# Mutations in a minibinder against a DJ-1/PfpI domain protein

The surface this binder covers, on a DJ-1/PfpI domain-containing protein from Erysipelotrichaceae, is built mostly of loops, with a few helical residues alongside. The 65-residue minibinder lays its first helix across it. All structures and outcomes here come from computation, and none from measurement.

Target sequence: MKKNAIILLADGFEEIEAITPYDLLNEAGVETKLISVSDETNVTGTNGLKVIADGLLKEIDTKKADCLIIPGGAGYQILKKEQSVLDLIQSFAKQPDKVLGAICAGSSILGELGIYQGKNYTCVPGLNGDFGGHYEKVHAVIDGNLVTGISVGGAMEFAYDLVEVLCSKEKKEALERQTCTIV

Starting binder sequence: GLSEAQLDAIENRLYGQTELAKVAWFDAEQDAKKQNETETPDVKEKRANFEAAEQKYLDHVKARQ

Computed backbone of the complex, before any changes:
Amino acid sequence: MKKNAIILLADGFEEIEAITPYDLLNEAGVETKLISVSDETNVTGTNGLKVIADGLLKEIDTKKADCLIIPGGAGYQILKKEQSVLDLIQSFAKQPDKVLGAICAGSSILGELGIYQGKNYTCVPGLNGDFGGHYEKVHAVIDGNLVTGISVGGAMEFAYDLVEVLCSKEKKEALERQTCTIV
Amino acid sequence: GLSEAQLDAIENRLYGQTELAKVAWFDAEQDAKKQNETETPDVKEKRANFEAAEQKYLDHVKARQ
Repeated sequence: MKKNAIILLADGFEEIEAITPYDLLNEAGVETKLISVSDETNVTGTNGLKVIADGLLKEIDTKKADCLIIPGGAGYQILKKEQSVLDLIQSFAKQPDKVLGAICAGSSILGELGIYQGKNYTCVPGLNGDFGGHYEKVHAVIDGNLVTGISVGGAMEFAYDLVEVLCSKEKKEALERQTCTIV
Repeated sequence: GLSEAQLDAIENRLYGQTELAKVAWFDAEQDAKKQNETETPDVKEKRANFEAAEQKYLDHVKARQ
């Protein structure tokens, strides 16, 4: 079954944390799109990379997405202030057949929403708060339909773990070999 | 002396403070751009705060080596 994913972008998004899952999920056959949360498709990352998003959040049907991905970077502050973003995150968290991914400071948004109660997770060190879950200082964590990444250095493993949950362990390993993570 | 768990907790806190300071600096730069400015007093303050937070983090890491 073909899966699809959306990655939410605001100005200040962390380039590696957004582009890595974009690239690797598409390589694995998961149709993945960059979706701007603003009124404009032009989005600038925290280190100045300019991208043209595939669409605007207000214009797409998010019910068709199998996976929602929340990157970090300074842009996480914009994401956490948008009620439509918070509502969407909560919606995906409650649907066990949907996958919710978050990395770095983006992961802390899920924690503040109470999503990590009784769950294993990671996020950028120091922003893990008292979320009622089990924080792990590792590159990436899978817990059911939740996949979390620590920061830039965990972006590859985060993306591979998303492929595992969306597709299979076999697809993840094949991708790791194809991309020379496994040699 | 402090335990490894206590040293880890300090390291994580200092790292998180560095990340929050970087975000504040980015926000100050965005506010300055809205005013057609680049080096406002707020930008200078937030950059200095980030540099100080980063130094505290690096000093802690160095001391643990």

Early in the helix, binder E11 and N12 meet target K137. In the middle, binder Y15, G16, E19 and L20 lie along the target loop from V124 to L127. Farther on, binder V23 touches target A74 and Q77, and binder F26 touches G12 and A74. Each variant makes one mutation in the parent, the best binder design so far.

1. According to the prediction, Y15A makes the binder far worse at holding the target. The parent's tyrosine rests on target V124 and P125, whereas the variant has no reliable bound position. Alanine leaves only a methyl group, probably too little to cover this nonpolar loop.

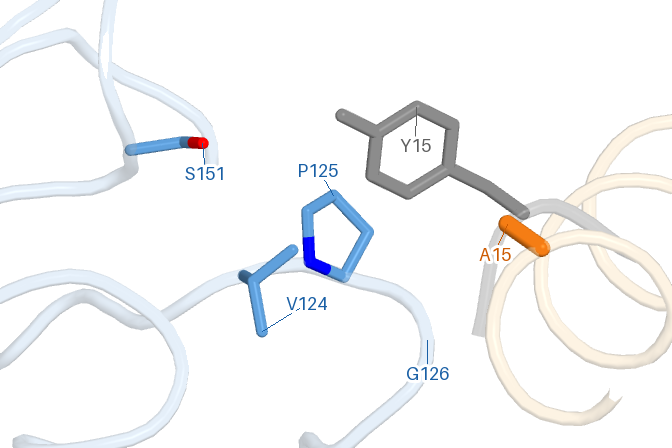
Y15A, with the old side chain gray, the new one orange and target V124, P125, G126 and S151 blue. Throughout, dashed lines are the polar contacts of just the one model drawn; the text counts only contacts that most of the models share.

2. Predicted affinity with F26I is severely compromised. Phenylalanine lies against target G12 and A74, and with isoleucine the binder cannot be placed with confidence. Such small target residues let a flat ring approach the backbone, a fit that a branched side chain may not reproduce.

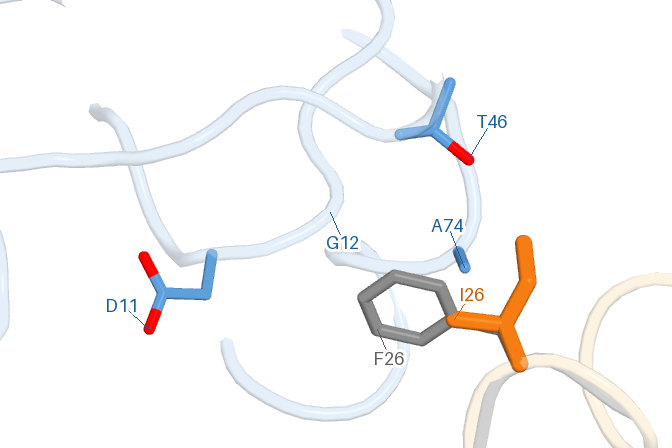
F26I, overlaid on the parent's pose, with target D11, G12, T46 and A74.

3. Introducing Y15N sharply lowers the binder's predicted affinity. Packing on target V124 and P125 gives way to an uncertain complex. Asparagine can hydrogen-bond, as tyrosine can, so that ability alone appears insufficient here.

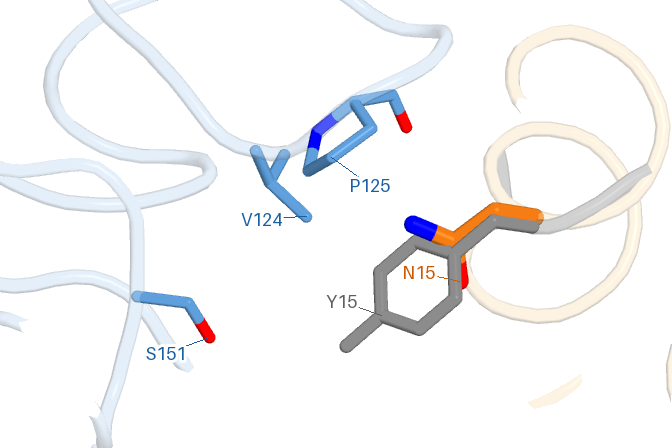
Y15N, overlaid on the parent's pose, with target V124, P125 and S151.

4. The computed effect of F26L on binding, judged against the parent, is a large reduction. No dependable arrangement replaces the ring's contact with target G12 and A74. Leucine branches farther from the backbone than isoleucine yet also fails, suggesting that ring shape matters beyond hydrophobicity.

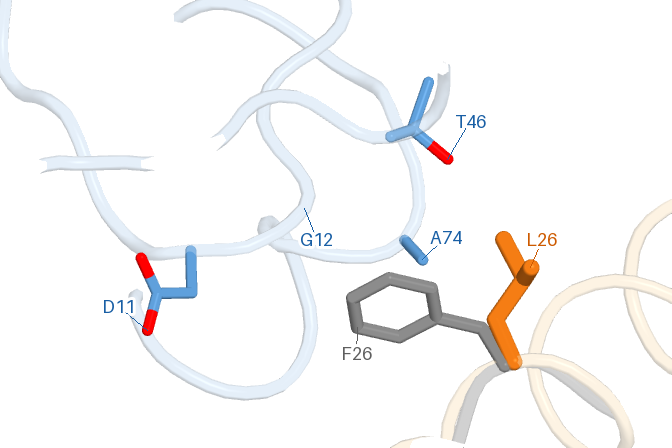
F26L, overlaid on the parent's pose, beside target G12, T46 and A74.

5. Set against the parent, the L20M variant is far inferior in predicted binding. Leucine sits against target L127, while the variant's placement is unresolved. Methionine is also nonpolar but more flexible, and may fill the space less well, although the contacts do not explain so large a loss.

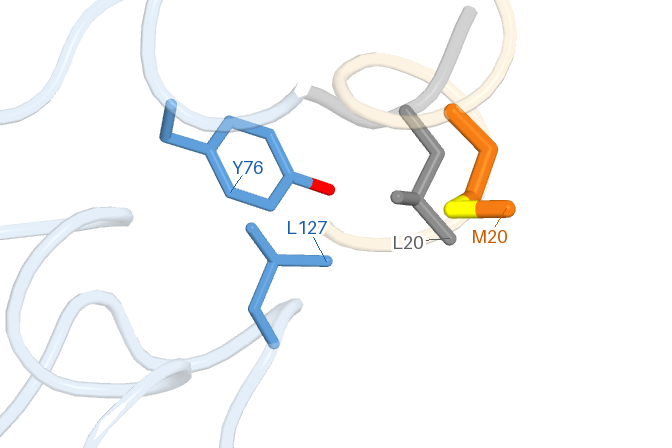
L20M with target Y76 and L127.

6. According to the prediction, Y15R leaves the binder much less able to hold the target. Arginine restores the length that alanine and asparagine lack, but no credible complex emerges. A flexible, charged chain seems a poor substitute for a ring against target V124 and P125.

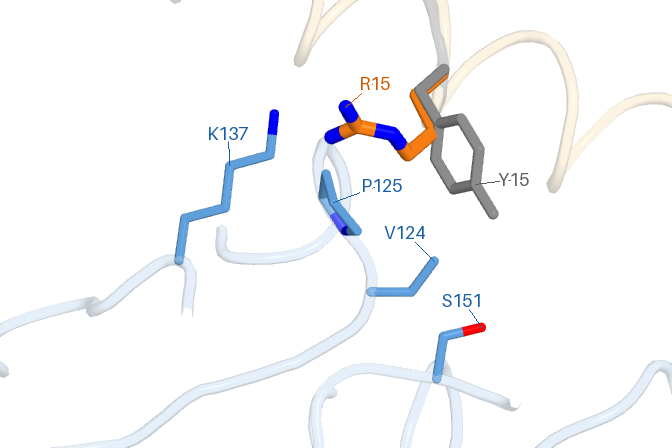
Y15R, overlaid on the parent's pose, with target V124, P125, K137 and S151.

7. With E11Y, modelled affinity is badly compromised. Glutamate forms a salt bridge with target K137, which neutral tyrosine cannot do, and the variant finds no trustworthy position. The lost charge, the added bulk or both may be responsible. The starting design remains the parent.

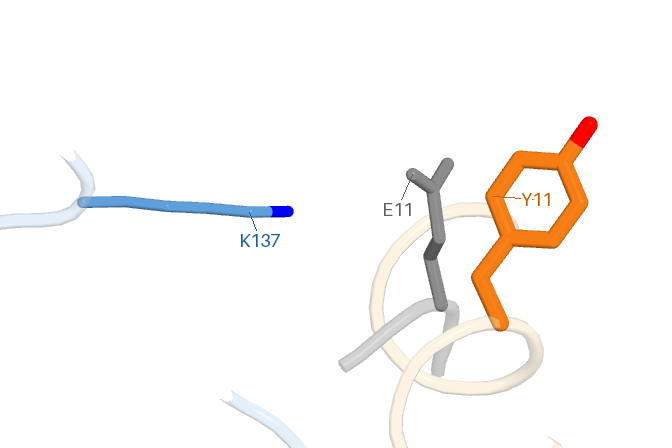
E11Y beside target K137.

8. Introducing F26W raises predicted affinity for the target. Tryptophan keeps the contacts with target G12 and A74, extends to D11 and T46, and hydrogen-bonds to the T46 backbone. Elsewhere, binder D27 gains a hydrogen bond to target Q77. The indole probably suits this site because it combines a broader flat face with an NH donor. W26 is carried forward.

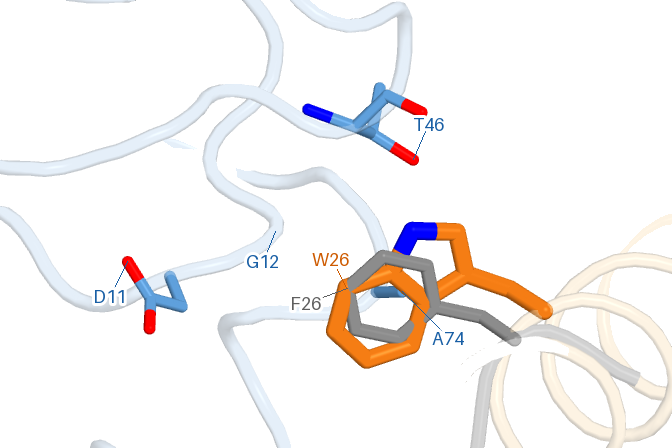
F26W with target D11, G12, T46 and A74.

9. The effect of Y15H on computed binding, judged against the new parent, is an improvement. Histidine gives up tyrosine's contact with target V124, but stays on P125 and adds a hydrogen bond to its backbone. A compact ring with a well-placed polar atom appears to serve this loop better. H15 joins the parent.

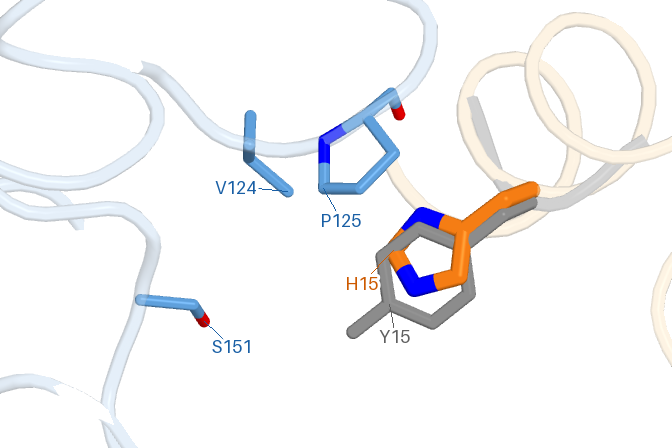
Y15H with target V124, P125 and S151.

10. Compared with the parent, the N12T variant shows greatly inferior predicted binding. Asparagine touches target P125 and hydrogen-bonds to K137, while threonine leaves the binding mode uncertain. Its hydroxyl may not reach the lysine, and its branching close to the backbone is less favorable in a helix.

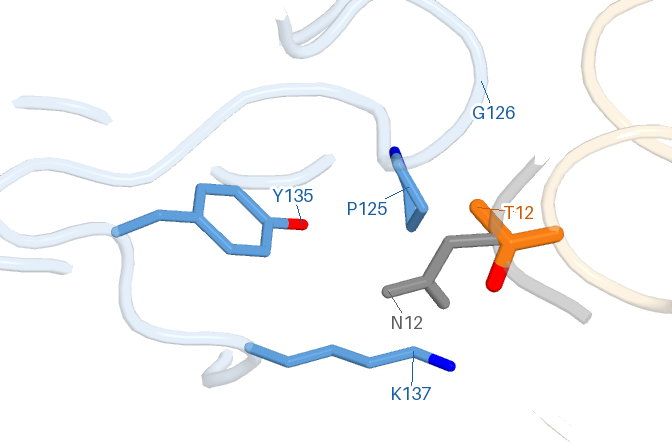
N12T with target P125, G126, Y135 and K137.

11. According to the prediction, N12D makes the binder no better or worse at holding the target. Aspartate stays against target P125, packs against K137 and replaces the hydrogen bond to that lysine with a salt bridge. The charge may add little because binder E11 already pairs with K137. The parent keeps N12.

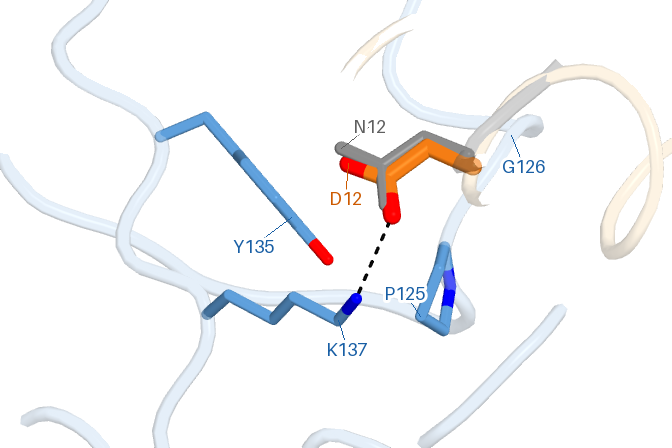
N12D with target P125, G126, Y135 and K137.

12. Predicted affinity with E19Y is improved. Glutamate touches only target V124, whereas tyrosine also reaches C104, A105 and L127 and hydrogen-bonds to the G73 backbone. These largely nonpolar surroundings plausibly prefer a ring to a carboxylate, with the backbone offering a partner for the hydroxyl. Y19 is carried forward.

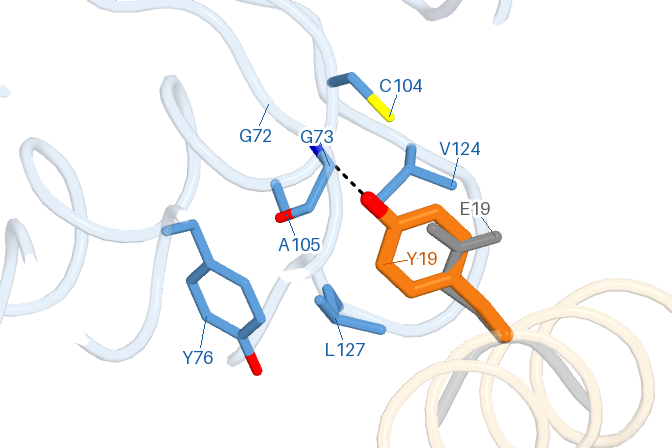
E19Y among target G73, C104, A105, V124 and L127.

13. Introducing D27H keeps computed affinity about where it is. The hydrogen bond to target Q77 is exchanged for one to the A74 backbone and a contact with I78, while binder V23 newly touches target Y76. The gains and the loss seem to balance, and D27 stays.

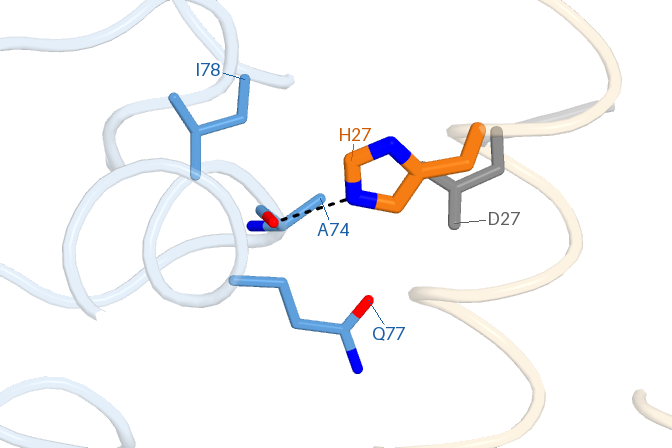
D27H with target A74, Q77 and I78.

14. The predicted effect of W26S on binding, relative to the parent, is a reduction. Serine only grazes target T46 and A74, losing tryptophan's contacts with D11 and G12 and its bond to the T46 backbone. The side chain is presumably too short to put its hydroxyl to the same use.

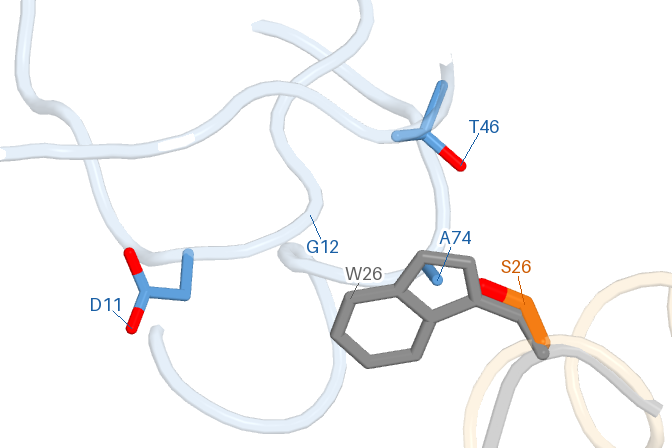
W26S with target D11, G12, T46 and A74.

15. The N12D variant is now set against the parent containing Y19, and their predicted binding is essentially indistinguishable. Aspartate retains contact with target P125 and forms the K137 salt bridge, but loses the packing on K137 and a backbone-to-backbone hydrogen bond with G126. The trade again looks even, so N12 remains.

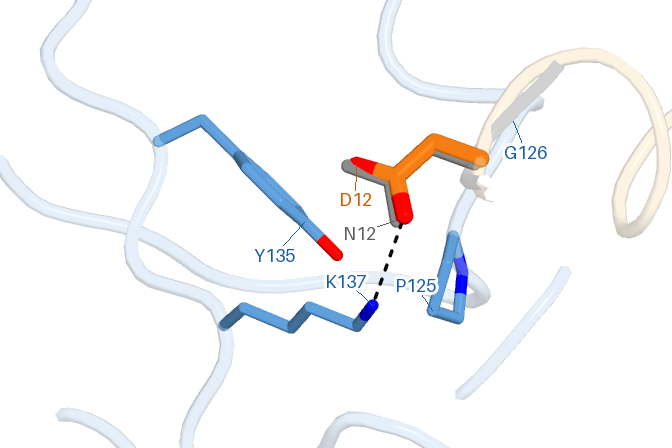
N12D beside target P125, G126, Y135 and K137.

16. According to the prediction, Y19M makes the binder worse at holding the target. Methionine retains only target V124, losing C104, A105, L127 and the hydrogen bond to G73. This suggests that tyrosine's advantage depends on its shape and hydroxyl, beyond the removal of glutamate's charge. Y19 stays.

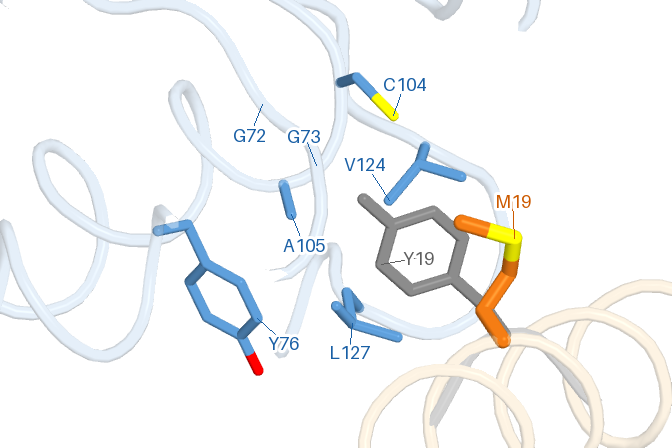
Y19M among target G73, C104, A105, V124 and L127.

17. With W26L, expected affinity is compromised. Leucine makes only glancing contact with target T46 and A74, where tryptophan also covers D11 and G12 and bonds to the T46 backbone. As with F26L, an aliphatic group seems unable to stand in for a ring, and W26 is retained.

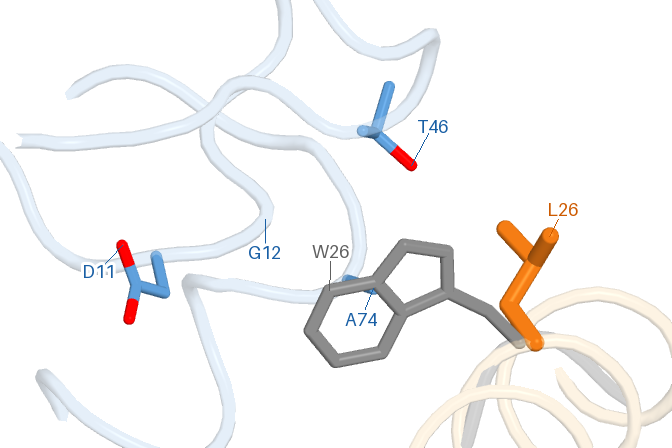
W26L with target D11, G12, T46 and A74.

18. Introducing H15I lowers predicted affinity. Isoleucine still rests on target P125, but its side chain cannot hydrogen-bond to the backbone. The salt bridge from binder E11 to target K137 and the hydrogen bond from binder W26 to target T46 also disappear, hinting that position 15 helps seat the whole helix. H15 stays.

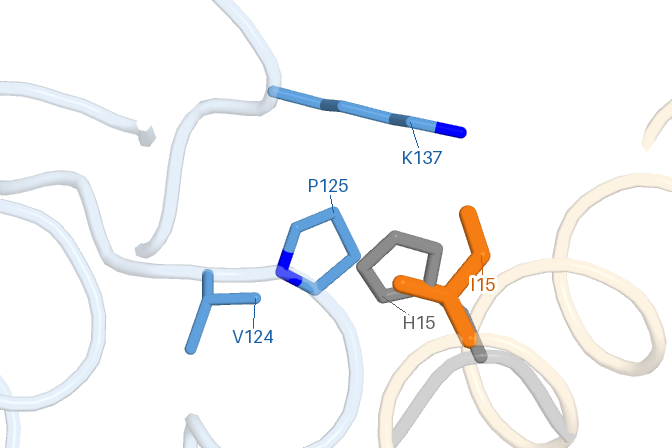
H15I with target V124, P125 and K137.

The best design of the series carries F26W, Y15H and E19Y. Its interface is modelled with confidence, and its predicted binding is far better than that of the starting design.

Final binder sequence: GLSEAQLDAIENRLHGQTYLAKVAWWDAEQDAKKQNETETPDVKEKRANFEAAEQKYLDHVKARQ

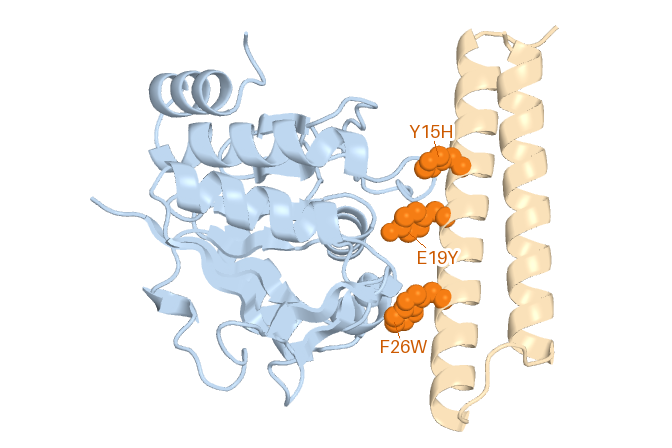
The final complex, with the target pale blue, the binder pale orange and the mutated side chains H15, Y19 and W26 as orange spheres.

Against this target, the predictions favor a helix bearing rings that both pack against the loops and hydrogen-bond to their backbone. Binder position 15 does best with histidine at target P125, position 19 with tyrosine reaching target G73 among C104, A105, V124 and L127, and position 26 with tryptophan covering target D11, G12, T46 and A74.

Around these anchors, the predictions favor keeping binder E11 opposite target K137, leucine at position 20 against target L127, and asparagine or aspartate at position 12. Position 27 accepts aspartate or histidine. They disfavor tyrosine at 11, threonine at 12, methionine at 20, and every tested replacement of a ring at 15, 19 or 26 by a nonaromatic side chain.